Side-chain replacements in an antibody Fv modelled against the molybdopterin synthase sulfur carrier subunit

The starting design was an antibody Fv that sat with both variable domains against the molybdopterin synthase sulfur carrier subunit from Pseudomonadota. All structures and outcomes described here were predicted by a structural model, and none was verified by experiment.

Target: MITLLYFARLREALGTGQEQLAQPASVNTLGALRAHLAQRGGAWAKEMAEGRNLRAAVNQTVATADTPVSDGDEVAFFPPVTGG

Starting design: VH: EVQLVESGGGLVQPGGSLRLSCAASGFTISDYLMNWVRQAPGKGLEWVGEISNKVVGGTTHYAESVKGRFTISRDDSKNSLYLQMNSLKTEDTAVYYCARDPIYSEDEDDPDERMMPWGQGTTVTVSS VL: DIVMTQTPLSLSVTPGQPASISCKSSQSSNIYGEINTNNWVLQKPGQSPQRLIYEVSNRVSGVPDRFSGSGSGTDFTLKISRVEAEDVGVYYCMQDLLGLTFGQGTKLEIK

This is the structural model for those sequences.
């Protein structure tokens, strides 16, 4: 199981702050995970879209699309810091 | 108009059970993350737990102080949220609120949607 | 568990004077410090709580501009530049990381 966390306005857009996901066999990187979540449609398709400026962390370390994701990992998604 | 109305509070002995209800109007409750929050007499606010929206299957999470004793559920046909409280303790004495998480949408939504609507609360007293 | 500590717990202010409320988190996290999750909530006498400030510094619609939020990391502040009689109540800082965590509350009164 992967633990998914959604913070700040992303929690408010998606209507959830945390969930458990059984890792799909084809999902081995953060980028693949993000694309998988976008396939849910609706708010996920909008917020997880490739062009959306969204930040992520794997096990509390800032991550990029190429960062590996494994069973037992914690993956957080959040918007960039708002400076006004 | 968005409204939340809690009910089902009352006097119960330690070790007893009680079920609280939260009736929602002006919105579809299953589309939102919903919270239970309590306030003991003369004390501050304490989060009890949450249920996520229907898209992620309505997963629940609880404060450590109530985990294993309290269960949050939702009935979409009645547009209602529930809190089942078992093995009640005197420390559970409080006013219990339901609260809808705020919502964000980039599609030019009004900042008014960043409000967090709360009900008026229902009082639970656990006393021997 | 995250503990949010507010200072002061009680505040008595002459109308027109400024007020300041501090909120400190027990847990410092560099990644969480980059996420603007701090909120301020007001519970007016006899009323249910309502959110004033979200994402550290953003006012909810209808909140007067005399209210301002600031901070980062573990330290957050709510300021009221000129307190008015309608501002009485209990102010809570709140974080929405892994559920909701509230401070103890600061009671604001008019003297």
């Amino acid at each position: 199981m992967i633990t998914l966390l959604y913070f700040a306005r992303l929690r408010e857009a998606l209507g959830t702050g945390q969930e458990q996901l059984a890792q799909p066999a084809s999902v081995n990187t953060l980028g693949a995970l993000r694309a998988h979540l976008a396939q849910r449609g609706g708010a996920w398709a909008k917020e997880m879209a490739e062009g959306r400026n969204l930040r992520a962390a794997v096990n509390q370390t800032v991550a990029t699309a190429d960062t590996p994701v494994s069973d037992g990992d914690e993956v957080a998604f959040f918007p960039p810091v708002t400076g006004g | 108009e968005v409204q939340l109305v809690e009910s089902g509070g009352g006097l119960v002995q330690p070790g007893g059970s009680l079920r609280l209800s939260c009736a929602a109007s002006g919105f579809t409750i299953s589309d939102y993350l919903m919270n239970w929050v309590r306030q003991a007499p003369g004390k501050g606010l304490e989060w009890v737990g949450e249920i996520s929206n229907k898209v992620v299957g309505g997963t629940t999470h609880y404060a450590e102080s109530v985990k294993g004793r309290f269960t949050i559920s939702r009935d979409d046909s009645k547009n209602s949220l529930y809190l089942q409280m078992n093995s009640l303790k005197t420390e559970d004495t409080a006013v219990y609120y339901c609260a809808r998480d705020p919502i964000y949408s980039e599609d030019e939504d009004d900042p008014d949607e960043r409000m967090m609507p709360w009900g008026q609360g229902t009082t639970v007293t656990v006393s021997s | 568990d995250i503990v949010m500590t507010q200072t002061p717990l009680s505040l008595s202010v002459t109308p027109g004077q400024p007020a300041s409320i501090s909120c400190k988190s027990s847990q410092s996290s560099n990644i969480y410090g980059e996420i603007n999750t701090n909120n301020w909530v007001l519970q007016k006498p006899g009323q249910s709580p309502q959110r004033l400030i979200y994402e550290v510094s953003n006012r909810v619609s209808g909140v007067p501009d005399r209210f301002s939020g600031s901070g980062s990391g573990t330290d957050f502040t709510l300021k009221i530049s000129r307190v008015e009689a309608e501002d009485v109540g209990v102010y809570y800082c709140m974080q929405d990381l892994l559920g909701l965590t509230f401070g103890q509350g600061t009671k604001l009164e008019i003297k």

Numbering is sequential along each chain and follows no antibody scheme. Binder residues are labelled VH or VL, and unlabelled residues belong to the target.

The Fv surrounded a charged stretch of target helix. VH Glu50 and VH Asp101 formed salt bridges with Arg11, VH Arg114 and VL Arg51 with Glu12, and VL Glu55 with Arg9. CDR-H1 and CDR-H2 covered the following loop at Gly15 and Thr16, while acidic CDR-H3 residues reached Lys46 and Arg52. CDR-L1 and CDR-L3 lay over a hydrophobic patch comprising Leu5, Phe7 and Phe78. Each step applied replacements to the best design so far, termed the current lead.

In step 1, VH E106D with VL D96M gave an interface that was likely better than that of the starting design. VH Asp106 kept the salt bridge to Arg52 and added one to Lys46, although it came near Glu47. VL Met96 packed against Arg11, where the aspartate had made a backbone hydrogen bond while holding its negative charge close to Glu12. Either the extra ion pair or relief of that repulsion may have helped. Both replacements were carried forward.

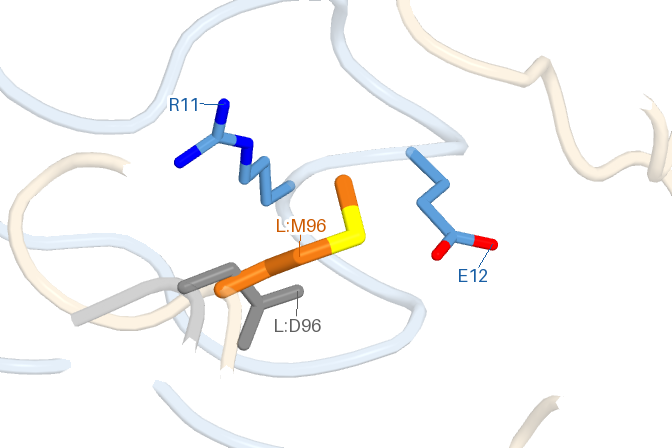
VL D96M beside Arg11 and Glu12, with the old side chain in gray, the new one in orange and target residues in blue. Only one of the repeated predictions is pictured each time, with dashes for its possible hydrogen bonds; the text goes by what most predictions agree on, which may be fewer bonds.

In step 2, the variant with VH D101S/R114S and VL Y32R/G99E was predicted to bind far worse than the current lead. The serines abolished salt bridges to Arg11 and Glu12. In the lead, VL Tyr32 lay across Leu5, Phe7, Gln60 and Ala76 and hydrogen-bonded to Glu74, whereas arginine only grazed Gln60. VL Glu99 also lost the glycine's backbone hydrogen bond to Arg11. The damage could not be assigned to any one replacement.

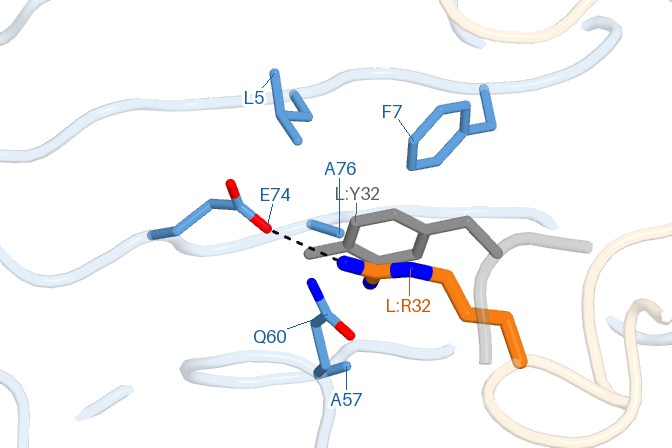
VL Y32R with Leu5, Phe7, Gln60, Glu74 and Ala76.

In step 3, VL E55D/L98T reduced predicted affinity. VL Thr98 still touched Leu5, as leucine had, but VL Asp55 lost the salt bridge to Arg9. Aspartate keeps the charge of glutamate on a side chain one methylene shorter, so it probably lacked the reach required here.

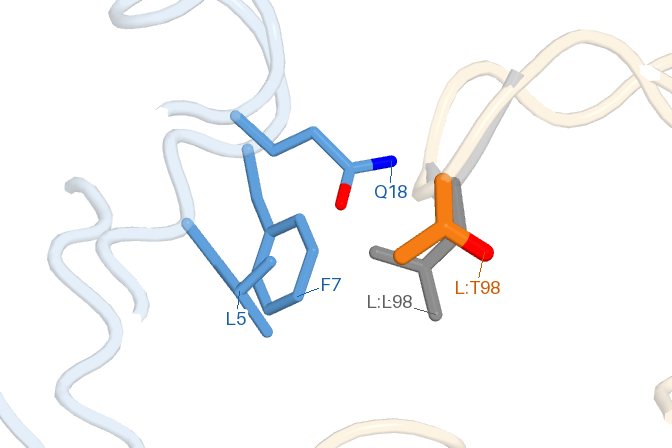
VL L98T with Leu5, Phe7 and Gln18.

In step 4, VH V56W/Y104D with VL I31L/Y32N was expected to weaken binding greatly. The variant could not be placed reliably on the target, so its contacts were unknown. Every replaced residue had contributed packing: VH Val56 against Thr16, Glu19 and Trp44, VH Tyr104 along the helix, VL Ile31 against Gln60, Val62 and Phe78, and VL Tyr32 around Phe7. Altering them together plausibly spoiled the fit of both domains.

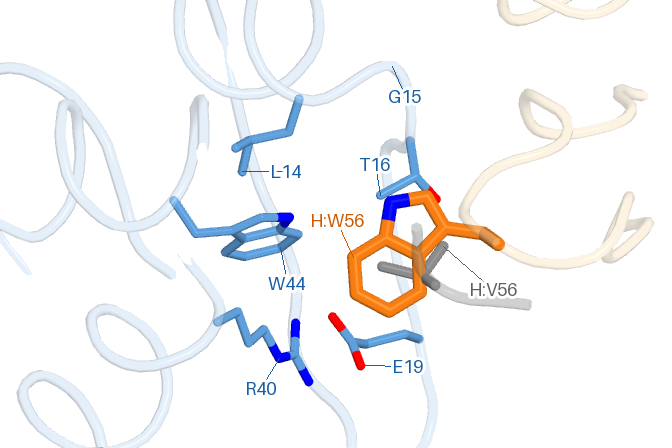
VH V56W with Thr16, Glu19 and Trp44.

In step 5, the modelled complex suggested that VH D107Y with VL I35W loosened binding. VH Asp107 had only brushed Lys46 in the current lead, and tyrosine found no lasting partner. VL Trp35 met Phe7 and Phe78 as isoleucine had, but the salt bridge from VL Glu55 to Arg9 disappeared. The larger ring may have disturbed its surroundings without reaching anything new.

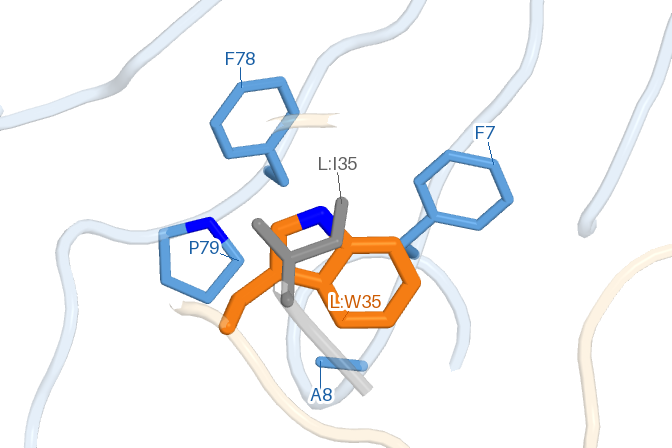
VL I35W with Phe7, Ala8, Phe78 and Pro79.

In step 6, the interface with VH D106E and VL L97F was likely about equal to that of the current lead, which was retained. VH Glu106 held Arg52 but released Lys46, and VL Phe97 rested on Phe7 much as leucine had. The effects may both have been small, or they may have cancelled.

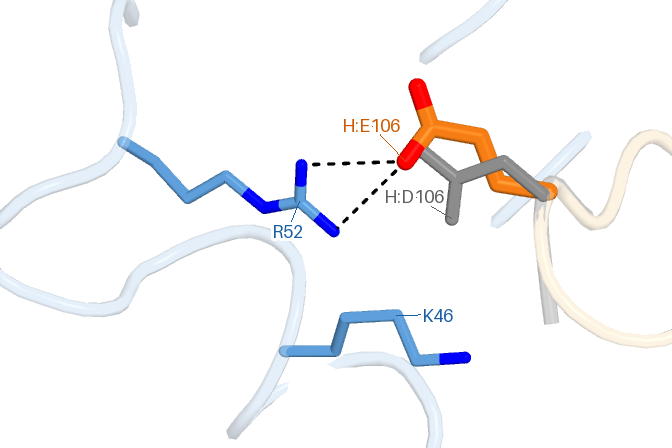
VH D106E with Lys46 and Arg52.

In step 7, the variant with VH D101S and VL Y32R bound far worse in the prediction. VH Ser101 lost the salt bridge to Arg11, and VH Tyr104 lost its backbone hydrogen bond to Glu12. VL Arg32 paired with Glu74 and touched Phe7, but lacked the broad packing of tyrosine. These two replacements from step 2 thus sufficed for a large loss, despite the new salt bridge.

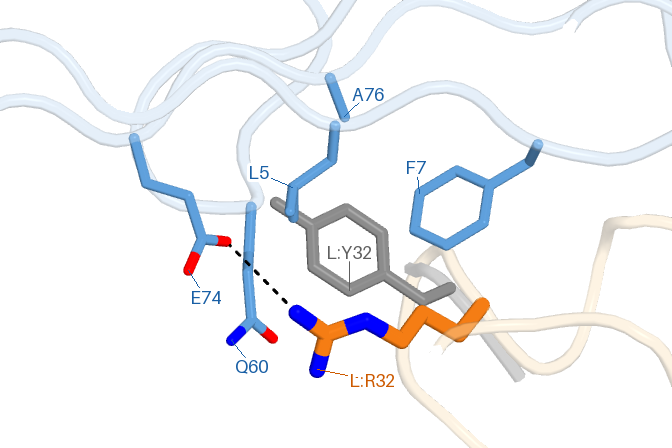
VL Y32R beside Leu5, Phe7, Gln60 and Glu74.

In step 8, VH I103Y with VL L97F enhanced predicted affinity, and both were carried forward. VH Tyr103 skimmed Glu12 and Ala13, where isoleucine had skimmed Glu12 alone. VL Phe97 replaced an aliphatic contact with Phe7 by an aromatic one, and VL Asn30 gained a hydrogen bond to Gln60. These modest differences did not clearly explain the gain, particularly as VL L97F had been part of a neutral pair in step 6.

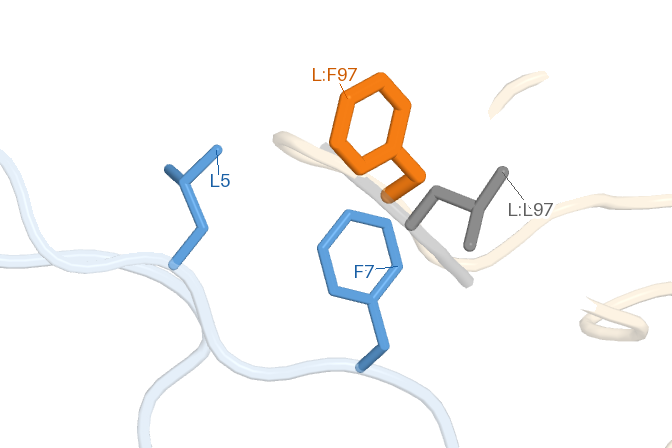
VL L97F with Leu5 and Phe7.

In step 9, VH Y104G with VL M96E was expected to weaken binding severely. VH Tyr104 had covered Arg9, Glu12 and Ala13 and made a backbone hydrogen bond to Glu12. Glycine left only marginal contact and probably made the loop more flexible. VL Glu96 gained a salt bridge to Arg11 but returned a negative charge to the vicinity of Glu12, which also lost its pairing with VH Arg114.

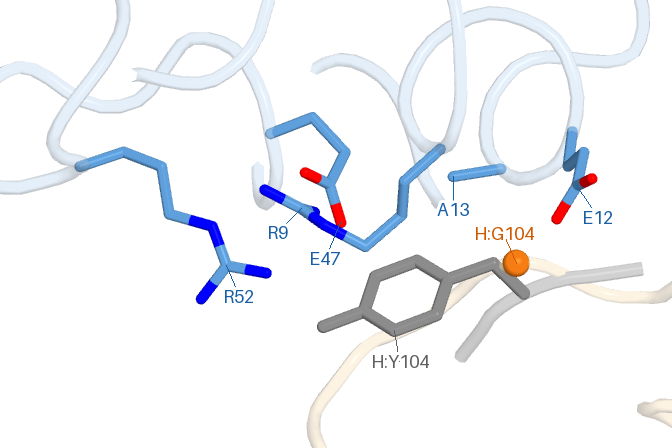
VH Y104G with Arg9, Glu12 and Ala13.

In step 10, the modelled complex suggested that VH D106E with VL N30P left binding essentially unchanged, and neither was kept. This time VH Glu106 reached both Lys46 and Arg52, though near Glu47. VL Pro30 lost the asparagine's hydrogen bond to Gln60, but VL Ser29 formed one instead, which may have compensated.

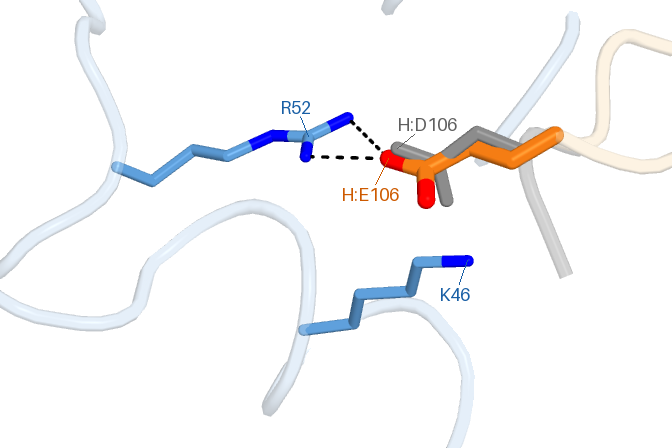
VH D106E beside Lys46 and Arg52.

In step 11, VH E50Q/V56K with VL E55V/F97L gave an interface that was likely far worse than that of the current lead. Neutralizing VH Glu50 and VL Glu55 removed their salt bridges to Arg11 and Arg9, and VH Arg114 lost its bridge to Glu12. VH Lys56 exchanged the valine's packing for an ion pair with Glu19, close to the like-charged Arg40. VL Leu97 still met Phe7. New backbone hydrogen bonds from CDR-L3 to Arg11 apparently could not offset the losses.

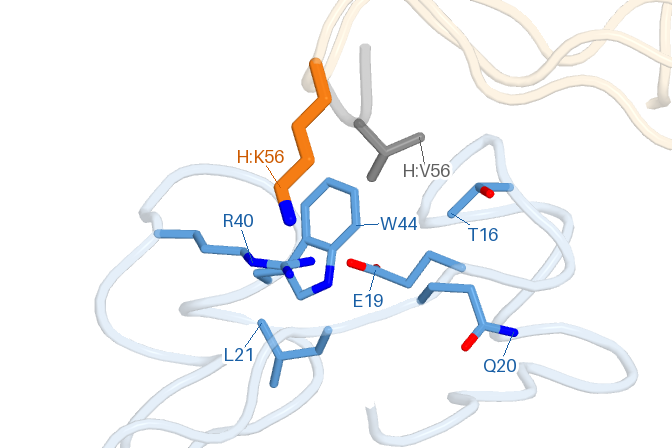
VH V56K with Thr16, Glu19, Arg40 and Trp44.

In step 12, the variant with VH N35Y/D101E and VL N30R/E55D was computed to bind far worse. VH Tyr35 gained a hydrogen bond to Arg11 and VH Glu101 kept the salt bridge, but VH Glu50 lost its own, suggesting that the larger side chains crowded this site. VL Arg30 left Gln60 to VL Ser29. As in step 3, VL Asp55 failed to pair with Arg9.

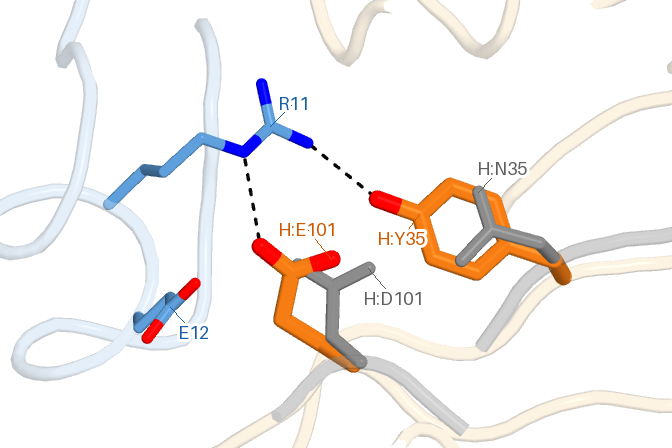
VH N35Y/D101E with Arg11 and Glu12.

In step 13, VH S105D with VL G33K/T37D/L98K enhanced predicted affinity. VH Asp105 turned a glancing contact with Lys46 into a salt bridge, and VL Asp37 turned one with Ala8 into packing and a hydrogen bond to its backbone. Where VL Leu98 had rested on Gln18, lysine packed against Leu5, made a backbone hydrogen bond to Gln18 and paired with Glu74, using both its aliphatic stem and its charged tip. VL Lys33, like the glycine, had no stable contact, but the adjacent VL Glu34 gained a salt bridge to Arg55. Together these additions seem to have outweighed the loss of contact between VL Asn30 and Gln60. All four replacements were carried forward.

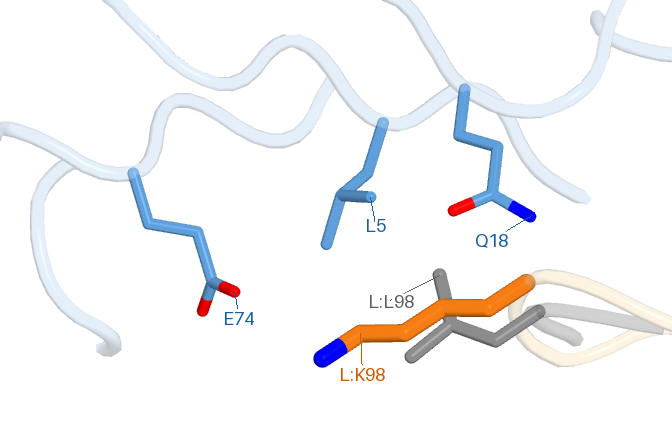
VL L98K with Leu5, Gln18 and Glu74.

In step 14, VH L33P/N35G/D101G with VL I35P was expected to weaken binding greatly. Both glycines lost contact with Arg11, including the salt bridge from VH Asp101. VH Pro33 kept Gly15 but not Thr16, and VH Asn53 lost its hold on Gly15. VL Pro35 touched Val81 instead of Phe7 and Phe78. Proline and glycine alter backbone preferences, so the loops may have been reshaped.

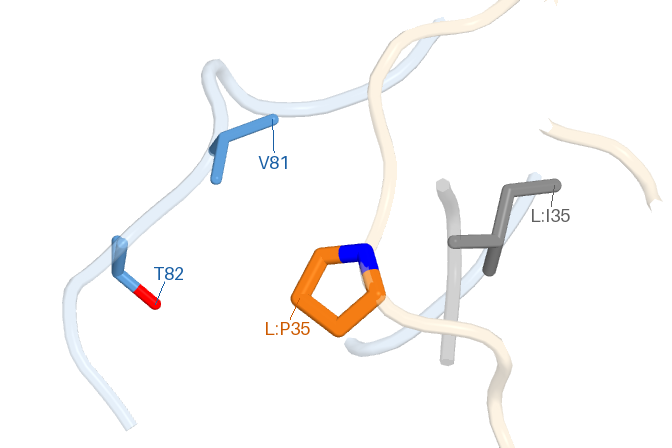
VL I35P with Val81 and Thr82, the old binder superimposed on the new pose.

In step 15, the modelled complex suggested that VH L33H/D101W loosened binding sharply. VH His33 preserved the leucine's contacts with Gly15 and Thr16, whereas VH Trp101 lay against Arg11 with no charge to pair with it. The missing salt bridge was the likeliest cause, although a cost from the more polar histidine could not be excluded.

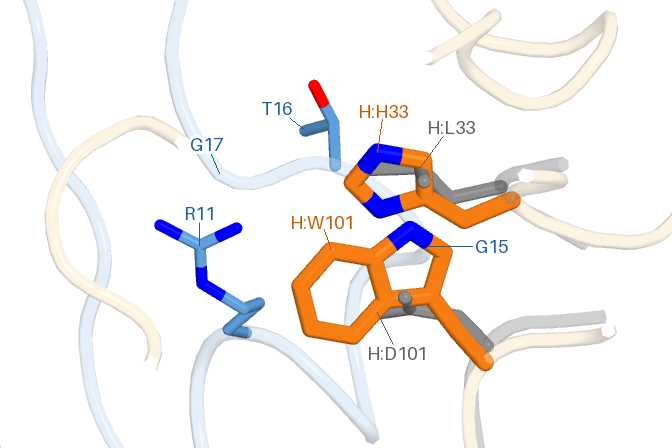
VH L33H/D101W with Arg11, Gly15 and Thr16.

In step 16, the interface with VH N53I/R114Y was likely worse than that of the current lead. VH Ile53 still touched Gly15 but lost the asparagine's hydrogen bonds to the backbone of Leu14 and Gly15. VH Tyr114 scarcely reached Glu12, with which arginine had formed a salt bridge. Both sites appeared to need specific polar partners that bulk could not replace.

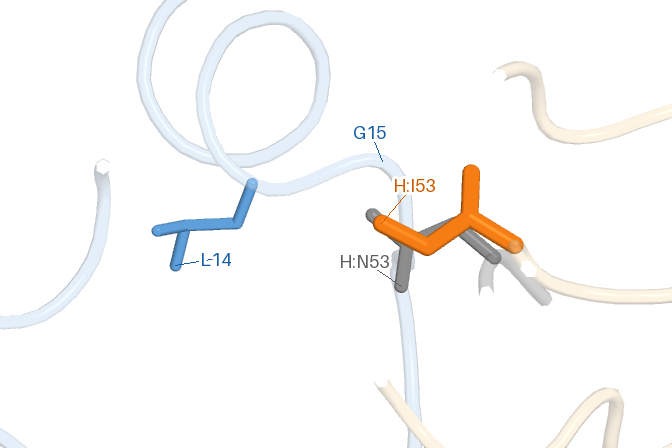
VH N53I with Leu14 and Gly15.

In step 17, the variant with VH Y103I and VL M96D, both reversions to starting residues, was predicted to bind worse. VH Ile103 remained at the fringe of Glu12, like the tyrosine. VL Asp96 added a salt bridge to Arg11 and contact with Phe7, but VL Tyr32 lost its contact with Gln60 and its hydrogen bond to Glu74, and VL Ile31 lost Val62. Since Arg11 already had acidic partners, another may not have repaid the cost of removing a carboxylate from water.

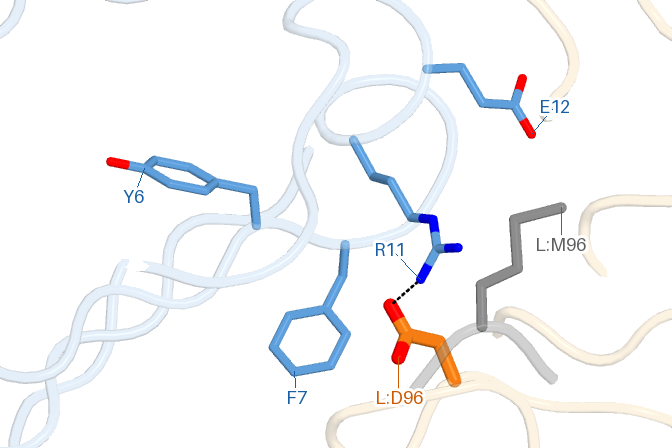
VL M96D with Phe7, Arg11 and Glu12.

The best design overall was the lead from step 13, which carried VH I103Y/S105D/E106D and VL G33K/T37D/D96M/L97F/L98K. Its interface was modelled with confidence, and it was predicted to bind far better than the starting design.

Final design: VH: EVQLVESGGGLVQPGGSLRLSCAASGFTISDYLMNWVRQAPGKGLEWVGEISNKVVGGTTHYAESVKGRFTISRDDSKNSLYLQMNSLKTEDTAVYYCARDPYYDDDEDDPDERMMPWGQGTTVTVSS VL: DIVMTQTPLSLSVTPGQPASISCKSSQSSNIYKEINDNNWVLQKPGQSPQRLIYEVSNRVSGVPDRFSGSGSGTDFTLKISRVEAEDVGVYYCMQMFKGLTFGQGTKLEIK

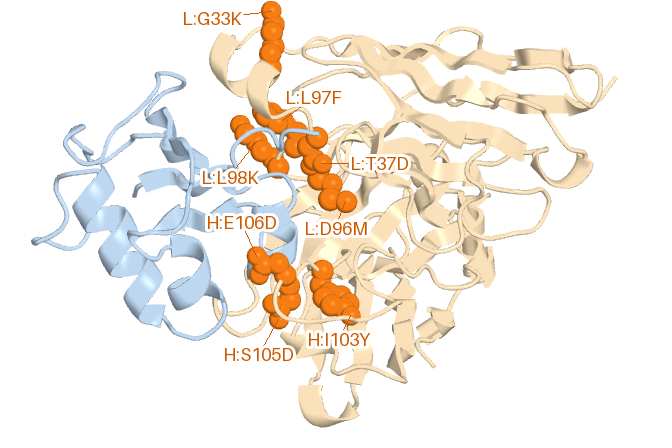
The final complex, with the target in pale blue, the binder in pale orange and side chains that differ from the start as orange spheres.

Because replacements were always made in groups, preferences at single positions remained inferences. The predictions favored a binder that matched the charges of the target helix, with VH Glu50 and VH Asp101 at Arg11, VH Arg114 and VL Arg51 at Glu12, and the full length of VL Glu55 at Arg9. Every variant lacking VH Asp101 fared far worse, even with glutamate in its place. Around this core they favored aromatic packing from VH Tyr104 and VL Tyr32, hydrogen bonds from VH Asn53 to the target backbone, and hydrophobic side chains at VH 33 and 56 and at VL 31, 35 and 97. Gains accompanied a neutral methionine at VL 96, tyrosine at VH 103 and polar partners at the rim, namely VH Asp105 for Lys46, VL Asp37 for the Ala8 backbone and VL Lys98 for Glu74. Either acid appeared acceptable at VH 106. The predictions disfavored neutralizing or resizing the core charged residues, placing an acid at VL 96, crowding Arg11, and introducing glycine or proline where a side chain already carried the interface.